Reading a minibinder interface on UPF0235 protein KDK06_03800

The surface this binder covers is mostly loop. It takes in a proline-rich stretch near the target's C-terminus, a short helix within that stretch, and a small piece of loop near the N-terminus. The target is UPF0235 protein KDK06_03800, from a Gammaproteobacteria bacterium, and the binder is a helical minibinder of 85 residues. All structures and outcomes here are predictions from a structural model, and none has been checked by experiment.

The target sequence: MSWYNWQGADLLLTIHARPNARQAGIDGLHGAALAVRVAAPARDNRANVALCETLADAFAVPRRQVVLERGHGGRDKRLRVIAPPALPDWFLALGGTPPD

The starting binder: QKYSSQEIVKIYKENKDKFIEEVLEFAKEKGIDVVGVSEEELKELVRELFDEWLKKNGIKLGESSRNHLLSYYIAAFLKYVRELQ

Co-folded model of the target and the binder:
Amino acid sequence: MSWYNWQGADLLLTIHARPNARQAGIDGLHGAALAVRVAAPARDNRANVALCETLADAFAVPRRQVVLERGHGGRDKRLRVIAPPALPDWFLALGGTPPD
Amino acid sequence: QKYSSQEIVKIYKENKDKFIEEVLEFAKEKGIDVVGVSEEELKELVRELFDEWLKKNGIKLGESSRNHLLSYYIAAFLKYVRELQ
């Protein structure tokens, strides 16, 4: 199972969230998931908001193009980046590929 | 010209193999063994060729669509080289 899939021009991400971090960021892979640090407490709504903001920044897209689709109450989440207009260097470095 | 994300994906898929062939020829002309260089060097090969390739193929893109398509071709070339190994 891959940490990402393409659905048309949209990118679906399998996320392992790490709350209570000092700084938000991408931590690389944790099994079949993208490990993401969030600078928010482990209260579900605040961590979910921070996660979406972290990924919006990481893909350089507006917040409205990042949608949490599953896992609102847990650390294992499914997130959609709607039509990202670029693949960041960190995505490529983790072995990410374009839609095919 | 402004293209939707679906249109950029279509342009990318239709031209990917031809573009990769042209990057490989460009690398040969420069004396570069694509398996022997860093991925940053591979990205620069694509960047150096990309605008000339657009011009040769009569493809006119606005800045955002250009950067979008370029990002996909960089990723495609990295994937291609990784699969050679």

Each mutant carries one substitution in the binder and is compared with the reference, meaning the best design so far. At the outset, that is the starting binder.

S5E changes a serine in the binder's first helix that only grazes the target's A9 and A83. What S5E does, basically, is reduce predicted binding by a large margin. The glutamate rests against A83, and contacts shift along the third helix, where H68 loses its hydrogen bond to the backbone of target P84. An alanine offers a carboxylate nothing to pair with, so the closer contact may be a costly one.

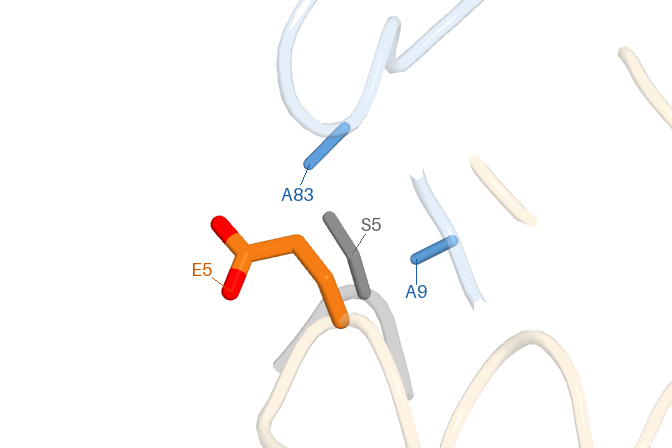
S5E beside target A9 and A83, with the old side chain in gray, the new one in orange and the target's residues in blue. Here and below, any dashes link polar atoms that lie close in one sampled model; some don't hold up in repeat predictions, and the text doesn't count them.

S71I replaces a third-helix serine that sits against target A86 and hydrogen bonds to the backbone of target L87. With S71I introduced, the predicted affinity falls sharply. Isoleucine only brushes those residues, and binder L78 loses its contact with target L92. The likely trouble is that a bulky side chain with no hydroxyl cannot stand in for a small hydrogen-bonding one so close to the target's backbone.

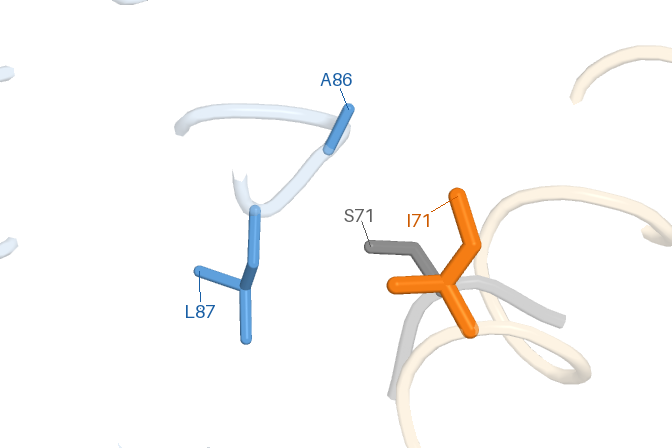
S71I with target A86 and L87.

K13N shortens a first-helix lysine that lies along the target's P99 and D100. Under K13N, modelled binding is worse. The asparagine keeps only a faint touch on either residue. Lysine probably suits this spot because it is long enough to reach the target's tail and brings a positive charge to its acidic end.

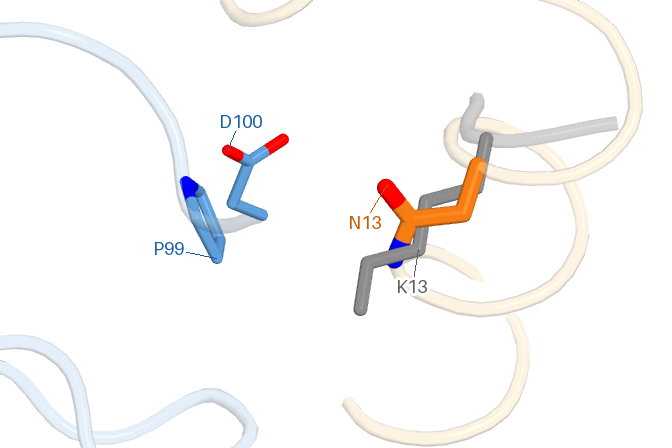
K13N with target P99 and D100.

N67F puts an aromatic ring on the third helix, in place of an asparagine that just skims target P85. Against the reference, N67F is predicted to be about equivalent. The phenylalanine settles onto target P85 and A86. Binder Y12 gains contact with target P99, and binder Y72 with target W6 and A86, while L78 lets go of target L92. The gains and the loss may offset each other, and the substitution is not kept.

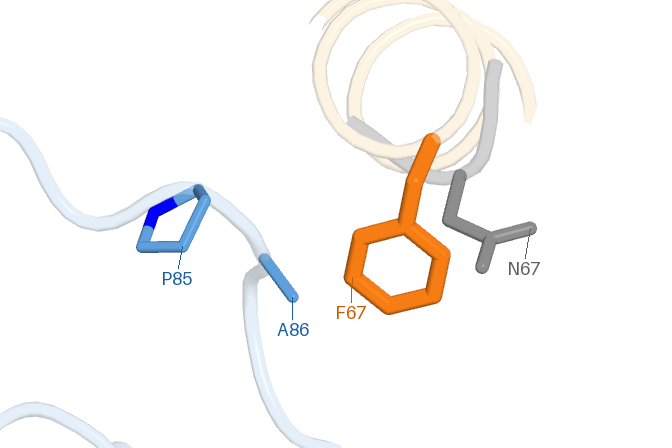
N67F with target P85 and A86.

A76V enlarges a third-helix alanine that makes only glancing contact with target P98. What A76V does is weaken predicted binding. Valine touches the proline no more firmly than alanine does, so the contacts explain little. One possibility is that its branching next to the backbone, which helices tend to dislike, imposes a cost without adding useful reach.

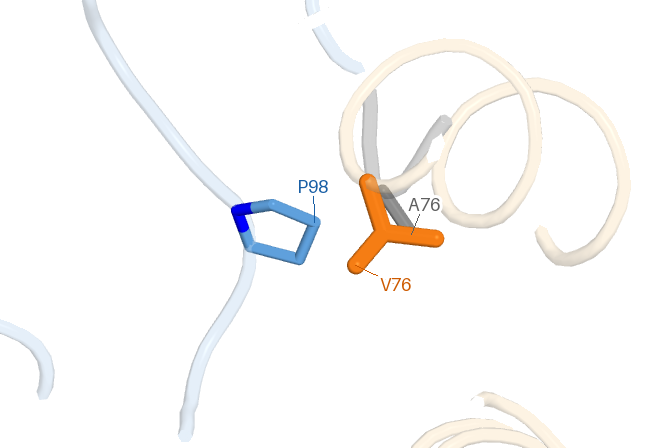
A76V with target P98.

A75L alters the neighboring alanine, which sits directly against target P98. With A75L in place, the expected affinity drops steeply. The model no longer places the binder on the target with confidence, so there are no new contacts to read. The alanine probably occupies a tight space, where a larger side chain would hold the two proteins apart.

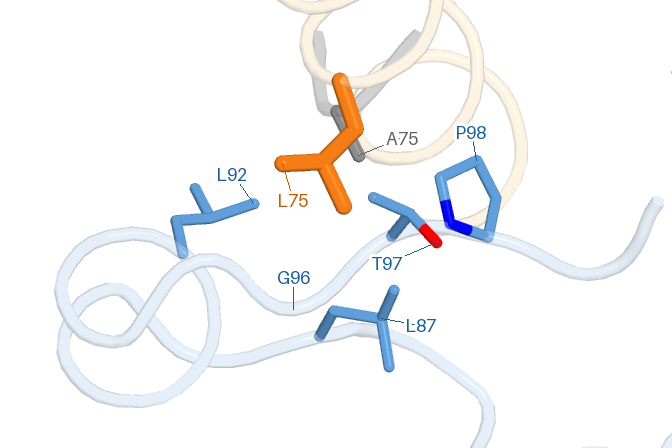
A75L among target L87, L92, G96, T97 and P98.

H68R swaps out a third-helix histidine that rests on target P85 and hydrogen bonds to the backbone of target P84. Under H68R, predicted binding is better. Arginine preserves those interactions and adds a hydrogen bond to the backbone of target A83. A loop like this leaves carbonyl oxygens exposed, and a long, flexible side chain tipped with hydrogen-bond donors seems well suited to reaching them. The H68R mutant becomes the reference.

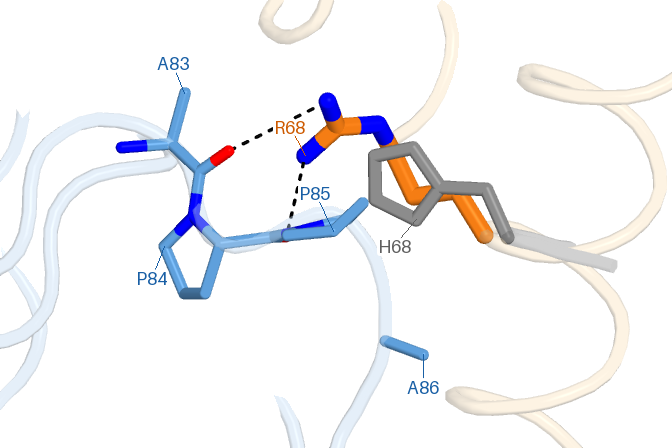
H68R along target A83, P84, P85 and A86.

A76Y returns to the alanine at the fringe of target P98, now with R68 in the binder. Next to the reference, A76Y is computed to bind more strongly. The tyrosine makes real contact with P98. Aromatic rings sit well against proline, and this one apparently spans a gap that neither alanine nor valine can close. The reference now carries both H68R and A76Y.

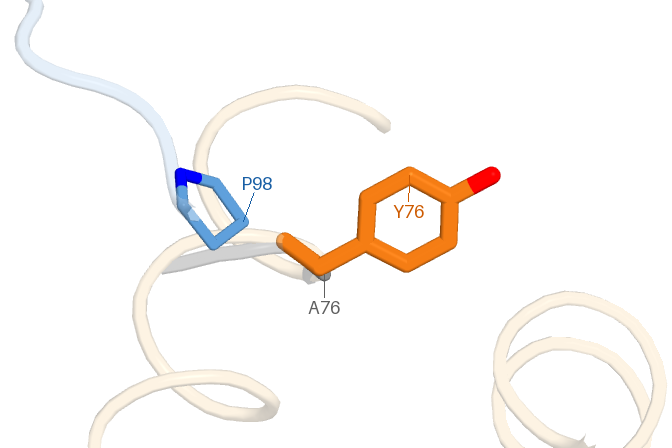
A76Y with target P98.

Y72N changes a third-helix tyrosine that lies against the target's L87, P98 and P99. What Y72N does is cut predicted binding severely. No dependable model of the complex emerges. The tyrosine ring bridges two separate parts of the target's chain, and a short polar amide is unlikely to cover that much nonpolar surface.

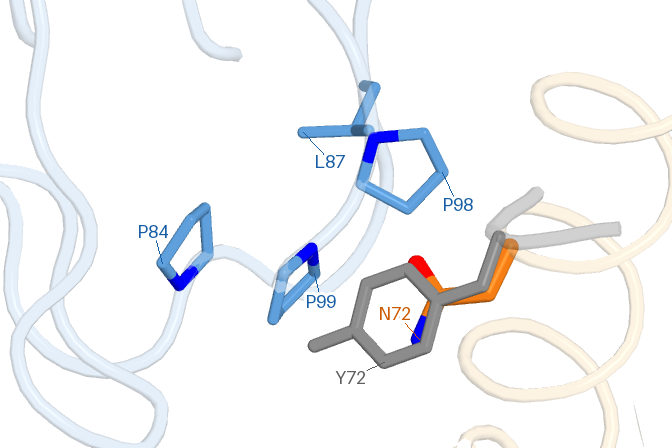
Y72N among target P84, L87, P98 and P99.

L78I trades a third-helix leucine for its isomer at a position that meets L92 on the target's short helix. With L78I introduced, the modelled affinity falls. Isoleucine makes only light contact with L92. Since the two side chains are the same size and similarly hydrophobic, shape is the likely explanation: leucine branches farther from the backbone and puts its bulk where the target is.

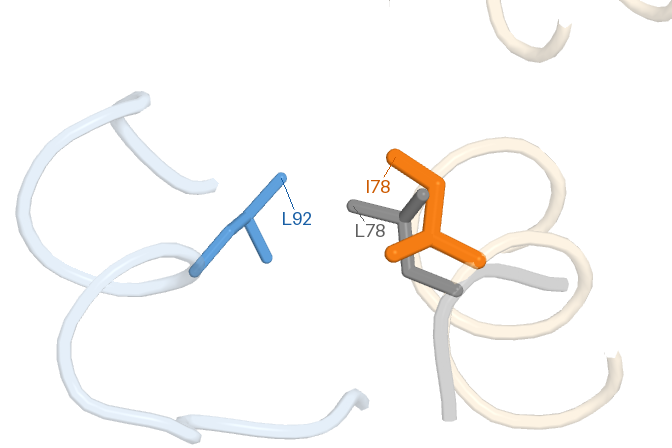
L78I with target L92.

Y12A removes a first-helix aromatic ring that leans on target P98. Under Y12A, predicted binding is much worse. The alanine has no lasting contact with the target, and L78 parts from target L92. Binder Y76 picks up a hydrogen bond to the backbone of target P99, but this does not appear to make up for leaving one side of P98 uncovered.

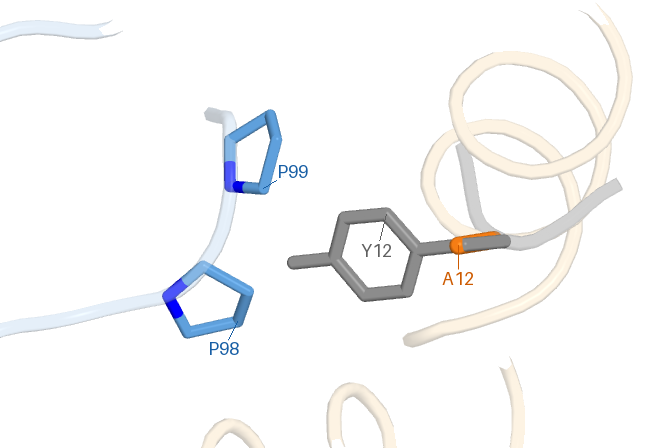
Y12A with target P98 and P99.

L78G takes away the side chain of the leucine facing target L92. Compared with the reference, L78G is expected to be far weaker. Glycine makes no steady contact, and although binder A75 now meets L92, R82 loses its hydrogen bond to that residue's backbone and Y76 comes off target P98. Together with L78I, this suggests that the less this position engages L92, the more the design suffers. Glycine may also loosen the helix.

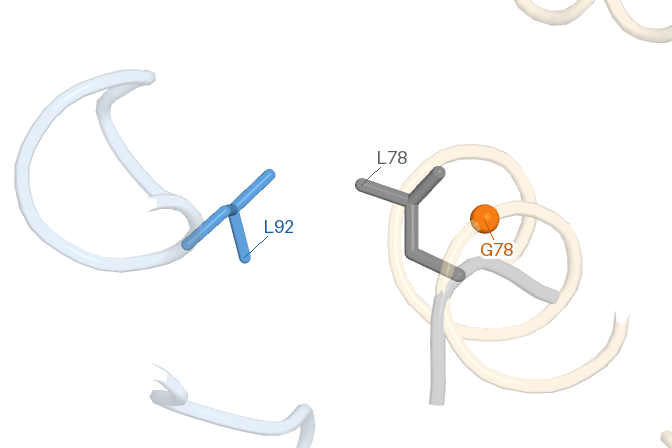
L78G with target L92.

V9K places a long, charged side chain in the first helix, where valine touches the target's A9 and P99 in the current reference. What V9K does is greatly reduce predicted binding. The binder's position on the target becomes uncertain. Valine seems to fit neatly between the target's N-terminal loop and its tail, a nonpolar spot that would accommodate neither the length nor the charge of lysine.

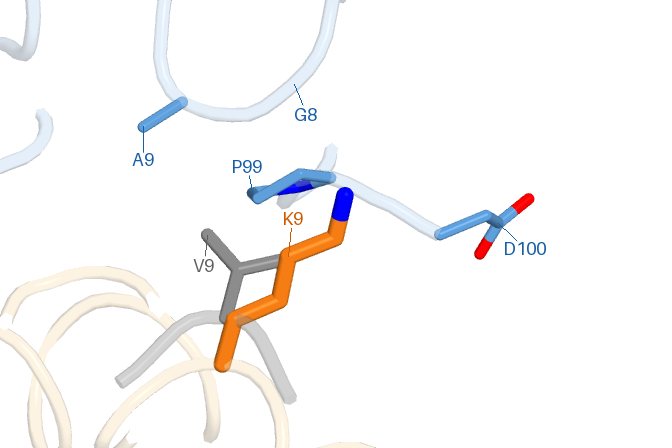
V9K among target G8, A9, P99 and D100.

A75I tries a different hydrophobic side chain in place of the alanine against target P98. With A75I introduced, the computed affinity falls a long way. Isoleucine reaches both L92 and P98 on the target, but Y76 loses P98, and R82 merely touches L92 instead of hydrogen bonding to its backbone. As with leucine, the extra bulk probably keeps the helix from seating properly. A residue can gain contacts of its own while costing its neighbors theirs.

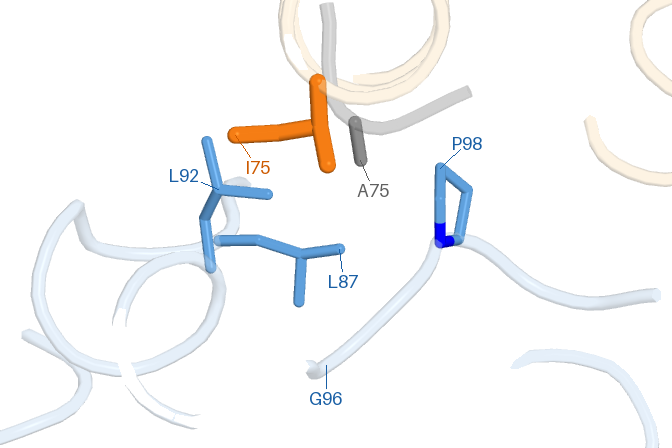
A75I among target L87, L92, G96 and P98.

K13N comes up again, this time in the reference with R68 and Y76, where the lysine lies against target D100 and hydrogen bonds to its backbone. Under K13N, modelled binding is now much worse. The asparagine still touches D100 but bonds to the backbone of P99 instead. Binder A75 gains target L92, while R68, Y76 and L78 lose their packing with target P85, P98 and L92, respectively. The shorter side chain may be pulling the interface out of alignment to reach the tail.

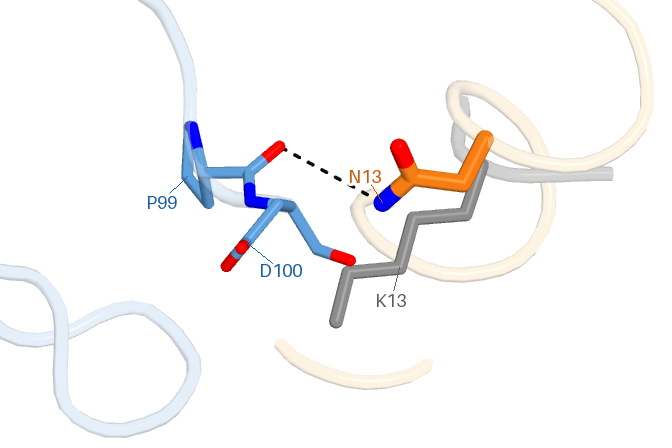
K13N with target P99 and D100, in the binder carrying R68 and Y76.

V9A trims the binder's valine between target A9 and P99 down to a methyl group. Against the reference, V9A is predicted to be far weaker, and the model cannot settle on a reliable arrangement of the two proteins. Alanine brings neither charge nor bulk, so the likely problem here is that it leaves the space unfilled.

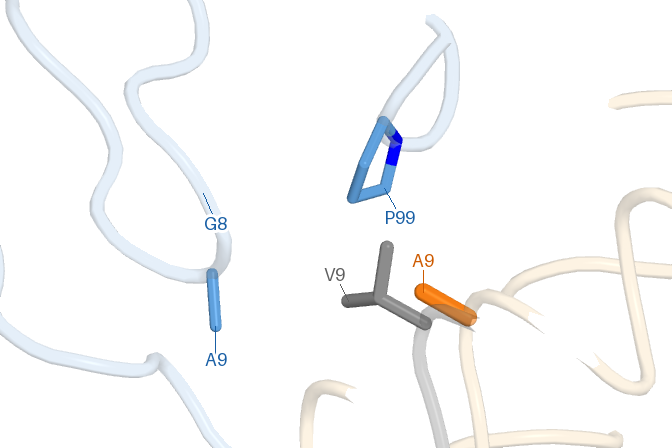
V9A with target G8, A9 and P99.

S5E is also tried in the current reference, whose serine still only grazes target A9 and A83. What S5E does here is lower predicted binding, though less drastically than in the starting binder. The glutamate again rests against A83, this time with no contacts lost elsewhere. That fits the idea that a negative charge is itself unwelcome beside these alanines.

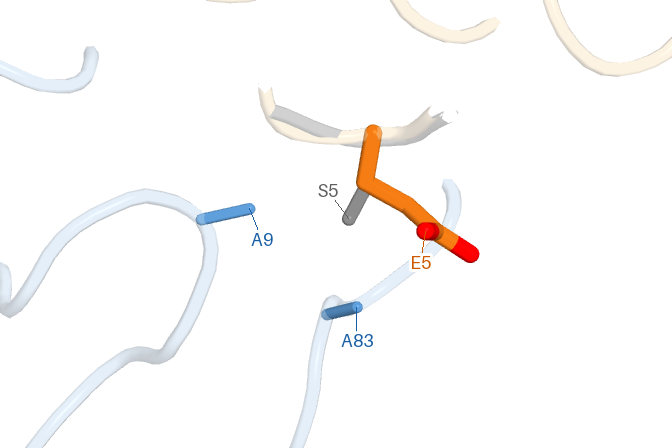
S5E with target A9 and A83, in the binder carrying R68 and Y76.

K43F replaces a second-helix lysine that forms a salt bridge with target D89. With K43F introduced, the expected affinity plunges. Phenylalanine finds no stable contact on the target. Binder E40 also no longer sits near D89, but relief from that like-charge pairing does not seem to compensate for the lost salt bridge.

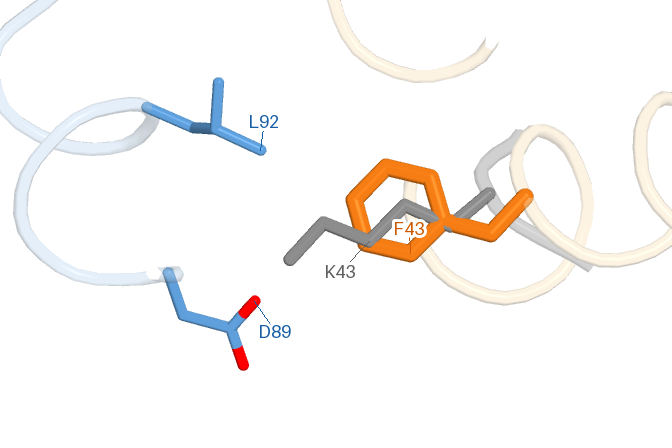
K43F with target D89 and L92.

V9H puts an imidazole ring where the binder's valine meets target A9 and P99. Under V9H, predicted binding is far worse, and once more the model gives no trustworthy placement. Lysine, alanine and histidine have little in common, so their shared outcome suggests that this position depends on both the size and the nonpolar character of valine.

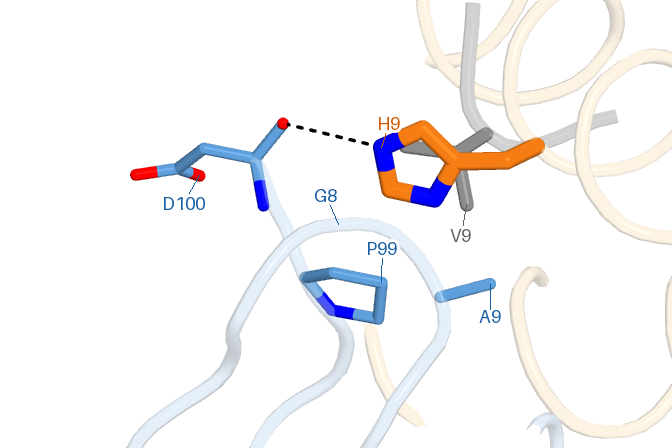
V9H among target G8, A9, P99 and D100.

The best design overall is the starting binder with H68R and A76Y. It is predicted to bind far better than the start, and its interface is modelled with confidence.

The final binder: QKYSSQEIVKIYKENKDKFIEEVLEFAKEKGIDVVGVSEEELKELVRELFDEWLKKNGIKLGESSRNRLLSYYIAYFLKYVRELQ

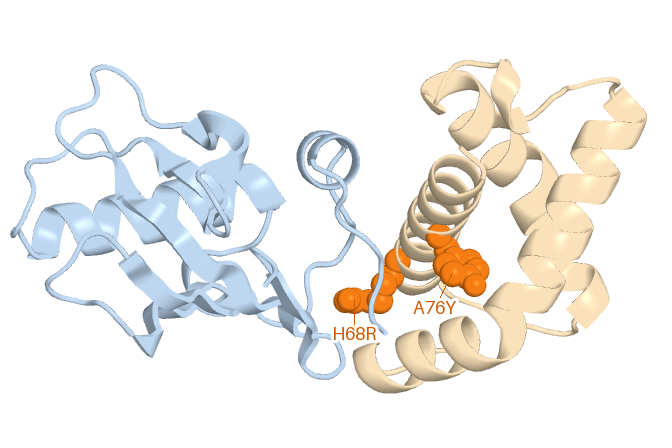
The whole final complex, with the target in pale blue, the binder in pale orange and the side chains of R68 and Y76 as orange spheres.

The predictions favor a binder that surrounds the target's P98 with aromatic rings. Tyrosines at binder positions 12, 72 and 76 do this, with Y72 also reaching target L87 and P99, while position 75 stays as small as alanine. Two other nonpolar contacts appear to need a close match in shape: valine at position 9, between target A9 and P99, and leucine at position 78, against target L92.

The favored polar contacts go mostly to the target's backbone, with arginine at position 68 for A83 and P84, serine at 71 for L87, and lysine at 13 for D100. Lysine at 43 supplies the salt bridge to target D89. Binder K79 and R82 also meet target T97 and L92, but neither is varied, so their importance is untested.

The predictions argue against bulk at positions 71 and 75, glutamate at 5, valine at 76, and any of the replacements tried at 9 and 78. They also disfavor shortening the side chains at 12, 13 and 72, or giving up the positive charge at 43. A ring at 67 brings no clear benefit. The modelled gains come from longer side chains that extend the hold on the target's backbone and on P98 while leaving the close-fitting positions alone.